Reshaping a nanobody against a Bacteroidales lysozyme

A lone tyrosine stands out among the valines, leucines and alanines of a largely helical site on a lysozyme from Bacteroidales. That site is the target of the nanobody followed here. Every structure and binding outcome below is a computational prediction, and none comes from an assay.

Target sequence, possibly one domain of the enzyme: MERCAVFRRFGKDSVLLAVLSYNVGVYRLLGGGRLKKSRLVRKLEAGDRDIYREYVSFRMYRGKVLKGLEVRRKVEFALLFVP

Starting nanobody: QVQLQESGGGLVQAGGSLRLSCAASGNTSGIIAMGWYRQAPGKEREFVAGIRSGGRTNYADSVKGRFTISRDNAKNTVYLQMNSLKPEDTAVYYCAVFSRGEYDPDVYYLYWGQGTQVTVSS

Predicted complex (target, then binder):
């Protein structure tokens, strides 16, 4: 399934979210099962465009902050975020 | 895979202009964004400008009004027109390309060029 389709209701944010979901999973972002909706998605649904900190916070792998993931989030945001 | 070749760097006096080019080759049909980053000695690599497949652009605050990013879709080439250059613009400039995978469109790749040196003398 195309991840952009899952996030279509987010309009101009759909590509950014689709890319992130590949690494962290759709449930981690949208909520599902026992997982709560992410702060990133809650802010986007509320129209809050100041989401850099929330986006870059997805930098953990197996409980550890990975600098490589942090760098990637920053690059993704700069290239893909539509203000 | 995408291969990137930057060009157009050089030495220029403050107030001058340069135009950087980045030609993308290989499997370019999945490209969704192209842009420029720069890294000065002793500093982290920082965002300069980006352009998305729909044509939308984004700039770092430090270059707004002086730099312009554009794209030639036929050549898969992105340009950075740098005007009113300052000594603090001195850095290695890197092209970046964000692309969907050829065989799995849910996979996304980030490609970097080799960099081109820009030096602005006072």
């Amino acid at each position: 399934m195309e991840r952009c389709a899952v996030f279509r209701r987010f309009g101009k944010d759909s590509v950014l979210l689709a890319v992130l979901s590949y690494n962290v999973g759709v449930y981690r972002l949208l909520g599902g099962g026992r997982l709560k909706k992410s702060r990133l998605v809650r802010k986007l649904e509320a129209g809050d465009r100041d989401i850099y900190r929330e986006y870059v916070s997805f930098r953990m792998y197996r409980g550890k902050v990975l600098k490589g993931l942090e760098v990637r989030r920053k690059v993704e945001f700069a290239l893909l975020f539509v203000p | 895979q995408v291969q990137l070749q930057e060009s157009g760097g050089g030495l220029v006096q403050a107030g001058g202009s340069l135009r950087l080019s980045c030609a993308a080759s290989g499997n370019t049909s999945g490209i969704i964004a192209m842009g420029w980053y720069r890294q000065a000695p002793g500093k982290e690599r920082e965002f300069v400008a980006g352009i998305r497949s729909g044509g939308r652009t984004n700039y770092a605050d430090s270059v707004k009004g002086r730099f312009t990013i554009s794209r030639d879709n036929a050549k898969n080439t992105v340009y950075l027109q740098m005007n009113s250059l300052k000594p603090e613009d001195t850095a290695v400039y890197y092209c970046a390309v964000f692309s969907r995978g050829e065989y799995d469109p849910d996979v996304y790749y980030l490609y970097w060029g080799q960099g081109t040196q820009v030096t602005v003398s006072s």

Residues are numbered sequentially along each chain, not by an antibody scheme. The tyrosine is the target's Y22. Target residues V15, A18, V19, V75, A78, L79 and L80 add nonpolar helical surface, R3, R72 and E76 supply charges, and V82 and P83 form the end of the chain.

In the starting model, the nanobody's CDR3 sets F98 against target V19, E76 and L80, D106 against R3, V107 against Y22, and Y108 against V19. From CDR1 and CDR2, I32 and R52 meet target L80, R56 meets V82, and N58 hydrogen-bonds to the backbone of A78. Nanobody Y37, L110 and W112 gather around target V75, while F47 rests on A78.

Each step makes one or more swaps in the incumbent, the best nanobody so far, and is compared with it.

1. Swapping Y to F at position 108, in CDR3, is predicted to be neutral. The ring still lies on target V19 and now reaches Y22, and the backbone keeps its hydrogen bond to target R72. Nanobody F98 gains contact with R72, while D106 loses its bond to the target's R3 backbone. The hydroxyl appears dispensable, but the starting design remains the incumbent.

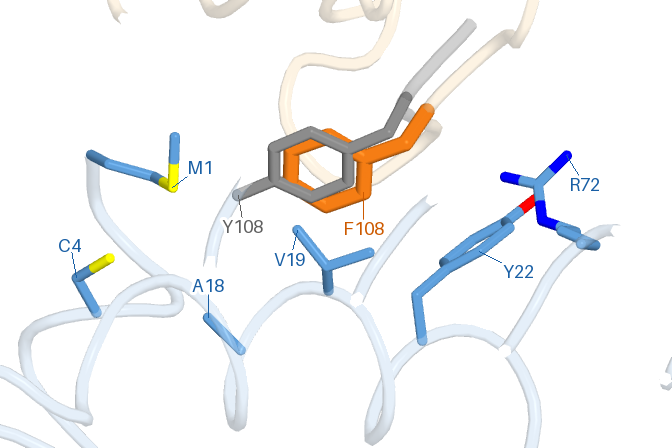
Y to F at position 108 near target V19, Y22 and R72, with the old side chain in gray, the new one in orange and target residues in blue. The close-ups each come from a single predicted structure, whose polar contacts are dashed; the text goes by what most predictions agree on, which may be fewer bonds.

2. With F to M at position 98, also in CDR3, predicted affinity rises. Methionine covers the same target residues as the ring did: V19, E76 and L80. Nanobody Y108 gains contact with target A18, although Y37 loses a hydrogen bond to the V75 backbone. A flexible nonpolar chain may settle between these helices more easily than a rigid ring. This design becomes the incumbent.

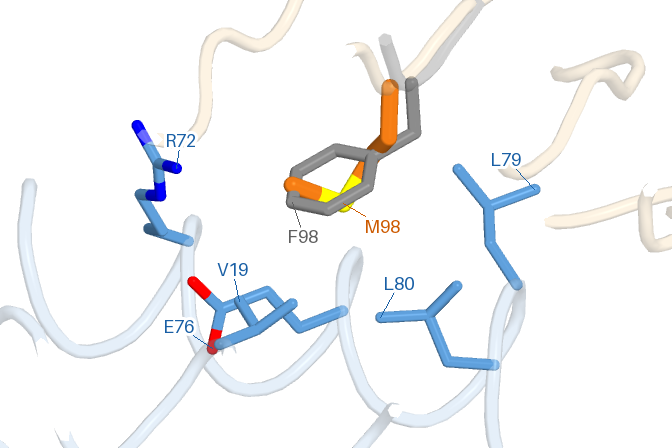
F to M at position 98, among target V19, E76 and L80.

3. The next step pairs M to D at position 98 with D to E at position 106, and computed binding goes down sharply. The model finds no reliable placement for the nanobody. Aspartate would put a negative charge between target V19 and L80 and beside acidic E76, a plausible cause, though the longer acid next to target R3 may contribute. Neither swap is kept.

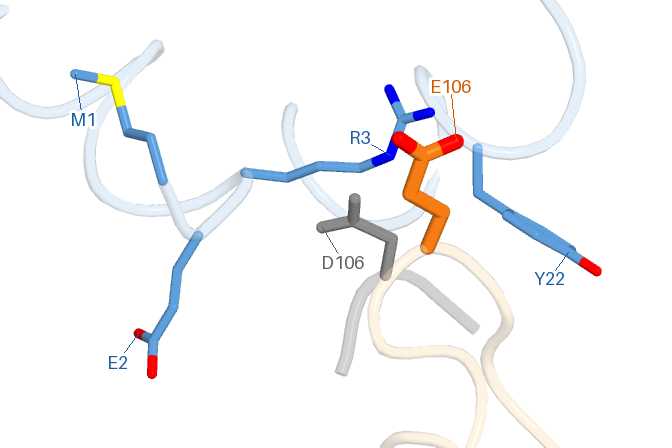
D to E at position 106 near target E2 and R3, with the variant overlaid on the earlier design's pose.

4. Combining A to Y at position 33, V to Y at position 107 and Y to L at position 108 makes predicted affinity far lower. The docking is too uncertain to yield contacts. In the incumbent, A33 of CDR1 touches target L79 and V107 touches Y22, so tyrosines might crowd both places, while leucine removes the ring from A18 and V19. The blame cannot be divided, and the incumbent stays.

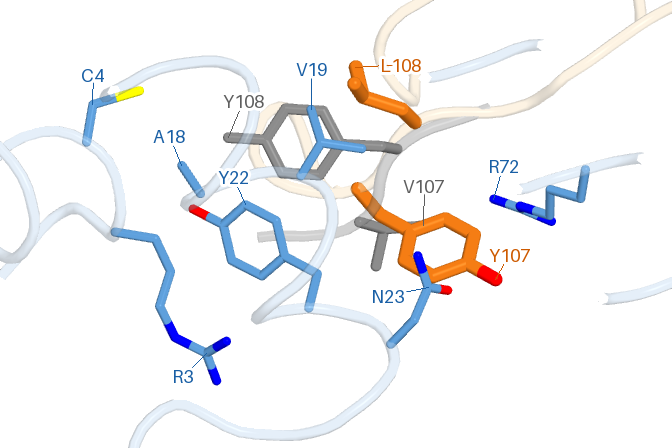
Y to L at position 108 and V to Y at position 107, near target A18, V19 and Y22.

5. After I to L at position 32 and A to L at position 33, the modelled interface deteriorates severely. These CDR1 neighbours previously rested on target L80 and L79, respectively, and now no binding arrangement is dependable. Both remain nonpolar, so shape is the likelier problem, perhaps the added bulk at 33. The pair is discarded.

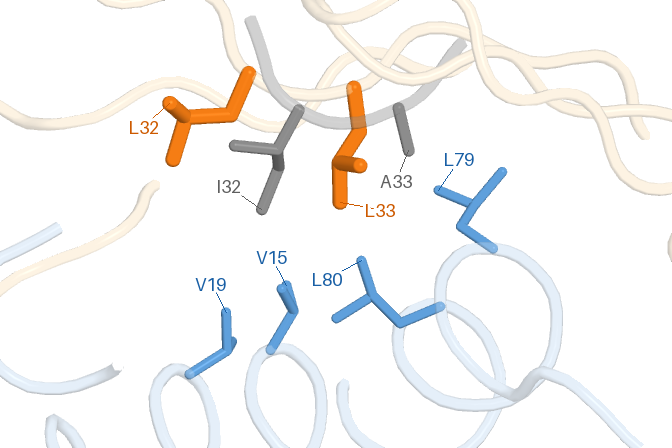
A to L at position 33 and I to L at position 32, facing target L79 and L80.

6. Predicted affinity falls with R to I at position 52, D to Q at position 106 and V to W at position 107. Nanobody R52 had lain against target L80 and V82 and bonded to the L80 backbone, whereas isoleucine only grazes V15 and L80. Glutamine leaves target R3, and tryptophan meets N23 instead of Y22. Nanobody Y37 regains its bond to target V75, but all three swapped positions have loosened or lost their former contacts. The incumbent stands.

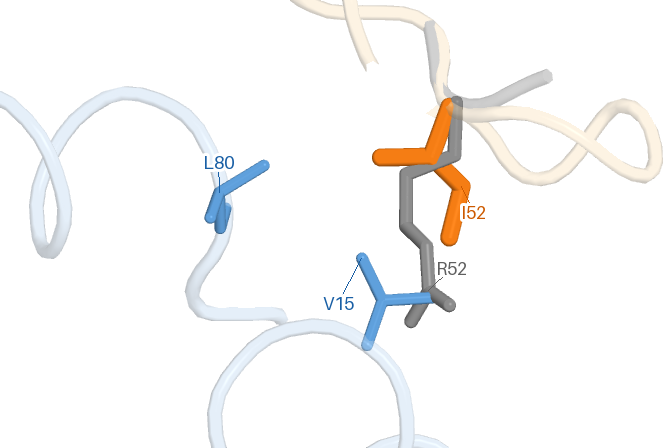
R to I at position 52 near target V15 and L80, with the old binder overlaid on the new pose.

7. Together, A to G at position 33, D to G at position 106 and Y to D at position 109 are predicted to be deleterious, and leave the nanobody's placement uncertain. The glycines remove side chains that touched target L79 and R3, and may make the loops too flexible. Nanobody Y109 only brushed target R72, so its contacts explain little. None is carried forward.

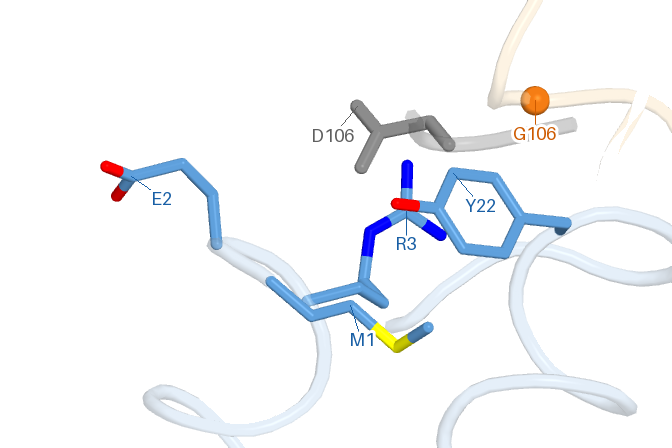
D to G at position 106, beside target E2 and R3.

8. Three phenylalanines enter at once, I to F at position 32, R to F at position 52 and Y to F at position 108, and computed binding goes down. Nanobody F32 spreads from target L80 onto V15 and V19, and F108 adds Y22. However, F52 gives up target V82 and the bond to the L80 backbone, and M98 loses target E76. Broader nonpolar contact does not guarantee a better predicted fit, and the incumbent is retained.

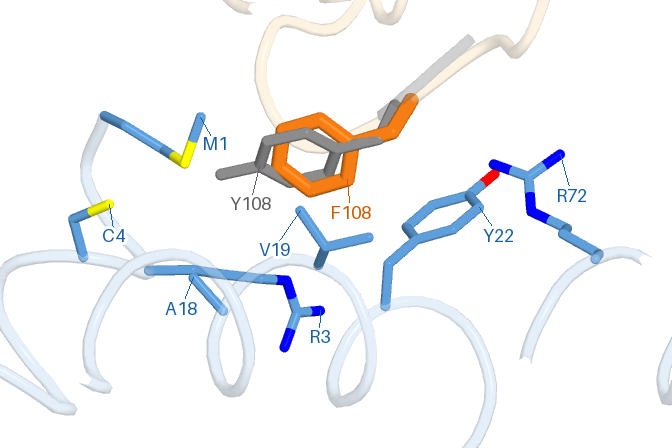
Y to F at position 108, near target A18, V19, Y22 and R72.

9. Made alone, now with M98 present, Y to F at position 108 leaves predicted affinity about the same. The residue keeps target V19 and its backbone bond to R72, but loses A18. This agrees with step 1 and suggests that the decline in step 8 arose at position 32 or 52. The incumbent keeps Y108.

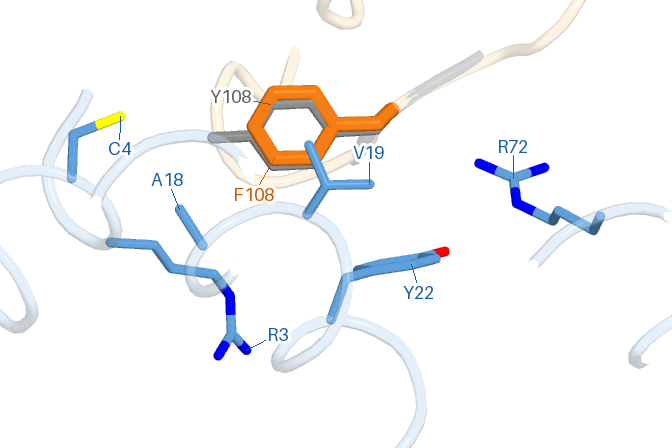
Y to F at position 108, with target A18, V19 and R72.

10. For M to Y at position 98, predicted affinity is much lower, and no trustworthy complex emerges. Phenylalanine fitted here in the starting design, so the ring alone is an unlikely culprit. More probably, the hydroxyl finds too little room or no suitable partner among target V19, E76 and L80. Methionine stays.

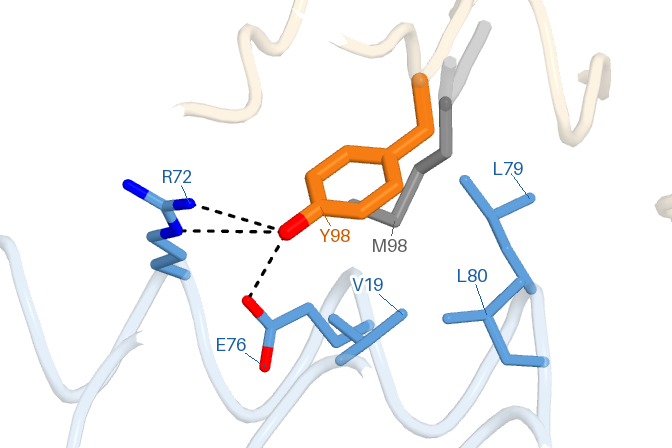
M to Y at position 98, among target V19, E76 and L80.

11. Computed binding holds roughly steady with D to T at position 106. Threonine still leans on target R3 but no longer bonds to its backbone, and nanobody A33 loses contact with target L79. Neither that hydrogen bond nor a negative charge beside the arginine seems essential. The swap is not adopted.

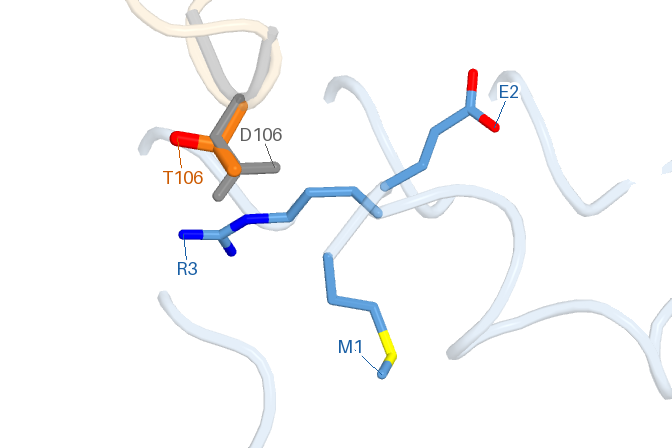
D to T at position 106, next to target M1, E2 and R3.

12. The combination of N to A at position 58, A to I at position 96 and Y to G at position 108 is predicted to be neutral. Alanine cannot make the bond to the target's A78 backbone. Glycine abandons target A18 and V19, though its backbone still bonds to R72. Meanwhile nanobody I96, at the base of CDR3, reaches target V75, which A96 did not steadily do, and M98 gains L79. The new packing may offset the losses, but the incumbent is unchanged.

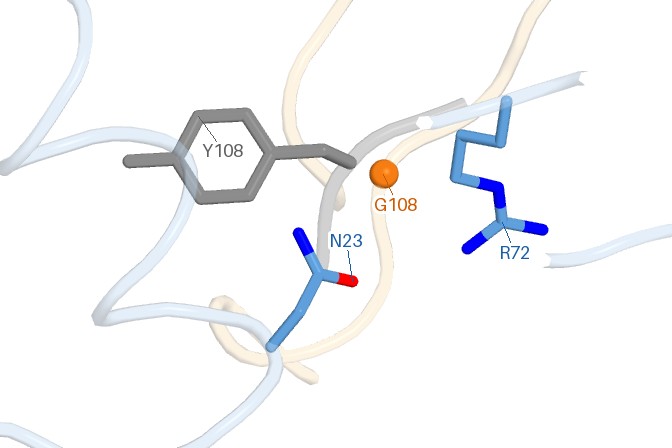
Y to G at position 108 near target N23 and R72, with the old binder overlaid on the new pose.

13. With D to Y at position 106 and L to M at position 110, the modelled interface deteriorates. Tyrosine trades target R3 for E2, while methionine keeps V75 and adds L79. Nanobody Y37 recovers its bond to target V75, but N58 loses its bond to A78 and Y108 slips off A18. The large ring may fit poorly beside R3, although either swap could be responsible. Both are dropped.

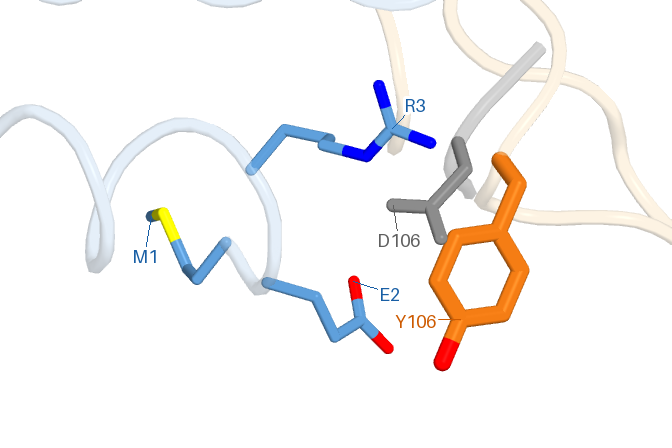
D to Y at position 106, near target E2 and R3.

14. Swapping Y to D at position 108 lowers predicted affinity. Aspartate makes only glancing contact with target R72, losing the backbone bond along with A18 and V19. The nanobody shifts, so that D106 leaves target R3 and V107 leaves Y22, despite new contacts from M98 and R100. Since glycine was tolerated in step 12, albeit with other swaps, charge on this nonpolar patch may matter more than the missing ring. The incumbent remains.

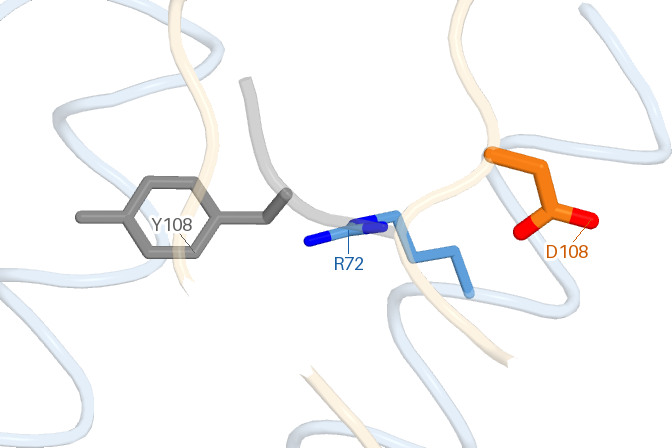
Y to D at position 108 beside target R72, with the old binder overlaid on the new pose.

15. When R to Y at position 56 accompanies V to I at position 107, predicted affinity rises sharply. In CDR2, tyrosine keeps target V82 and extends to P83, and aromatic rings often pack well against proline. Isoleucine stays on target Y22 with a little more nonpolar bulk, and nanobody M98 gains target L79. This step does not separate the two contributions, and both swaps pass into the new incumbent.

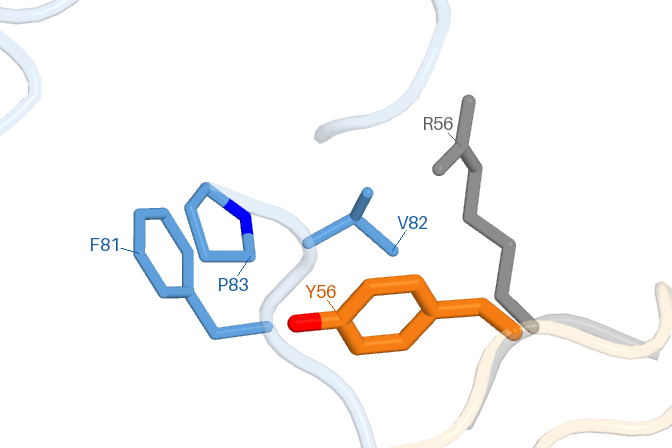
R to Y at position 56, alongside target F81, V82 and P83.

16. The modelled interface improves with R to T at position 52, D to N at position 106 and Y to F at position 108. Asparagine preserves both the packing and the backbone bond at target R3, and phenylalanine preserves the contacts with A18, V19 and R72. Threonine only skims target L79 and L80, giving up arginine's contact with V82 and its bonds to the K12 and L80 backbones. The contacts do not explain the gain, though burying fewer charged groups might. All three swaps join the incumbent.

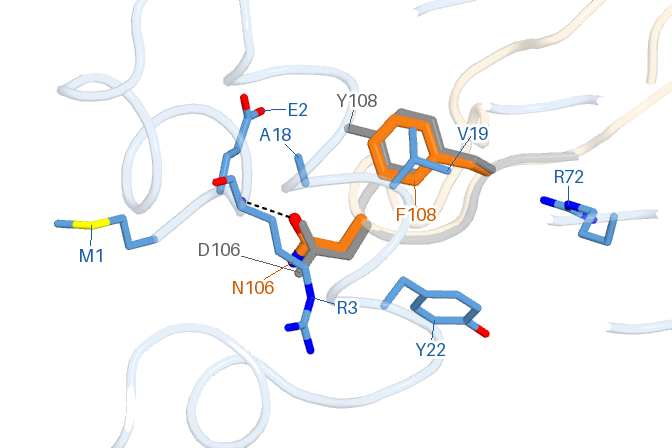
Y to F at position 108 and D to N at position 106, near target R3, A18, V19 and R72.

17. Predicted affinity is lower after T to S at position 52, N to I at position 106 and F to Y at position 108. Serine retains only a faint touch on target L79, isoleucine rests on R3 without the backbone bond, and nanobody L110 loses target R72. Tyrosine makes the same contacts as phenylalanine, and the two were interchangeable earlier, so suspicion falls on 52 or 106. The incumbent holds.

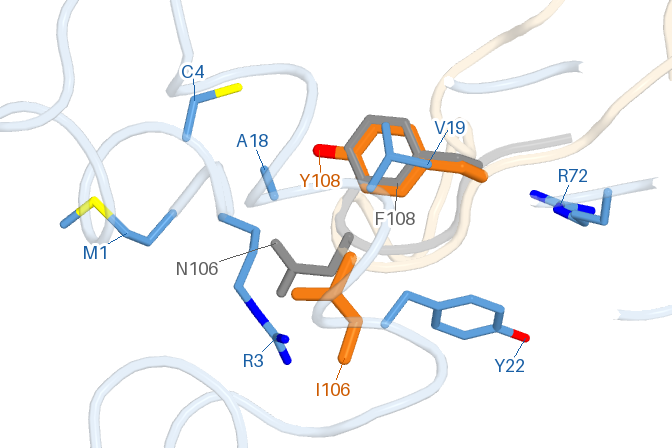
F to Y at position 108 and N to I at position 106, near target R3, A18, V19 and R72.

18. With Y to I at position 56, computed binding goes down. Isoleucine keeps target V82 but no longer reaches P83. This isolated swap suggests that nonpolar character alone is insufficient, and that the reach or flat face of tyrosine matters. Tyrosine is retained.

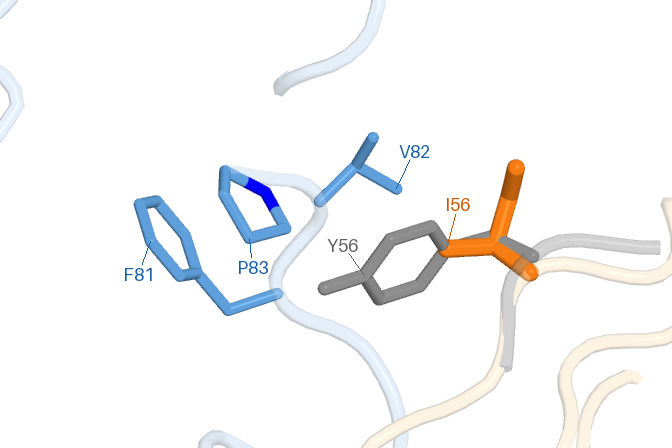
Y to I at position 56, next to target V82 and P83.

The best design overall comes from step 16, with a confidently modelled interface and a predicted affinity far higher than at the start. It carries T52, Y56, M98, N106, I107 and F108. Its R100, never swapped, forms a salt bridge with target E2.

Final nanobody: QVQLQESGGGLVQAGGSLRLSCAASGNTSGIIAMGWYRQAPGKEREFVAGITSGGYTNYADSVKGRFTISRDNAKNTVYLQMNSLKPEDTAVYYCAVMSRGEYDPNIFYLYWGQGTQVTVSS

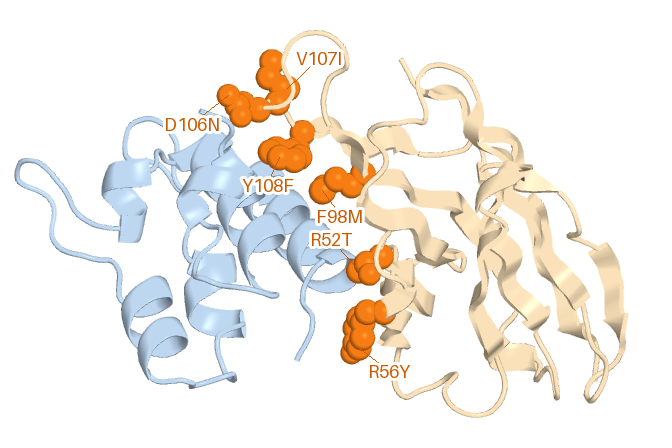
The final complex, with the target in pale blue, the nanobody in pale orange and side chains that differ from the start as orange spheres.

Against this target, the predictions favor well-fitted nonpolar side chains. The clearest preferences are for flexible methionine at nanobody position 98, against target E76 and L80, and tyrosine at 56, across V82 and P83. Isoleucine at 107 on target Y22 and threonine at 52 belong to the best design, though neither was tried alone. Position 108 takes either phenylalanine or tyrosine over target A18 and V19, with its backbone bonded to R72. At 106, a compact polar residue such as asparagine, aspartate or threonine suits target R3. Around these, the best model keeps I32 and A33 on target L80 and L79, F47 and N58 at A78, and Y37, L110 and W112 around V75.

The predictions argue against tyrosine at 98, aspartate at 108 and isoleucine in place of tyrosine at 56. Less firmly, because these came only in combinations, they also disfavor an acid at 98, large aromatics at 106 or 107, and replacing the small alanine at 33.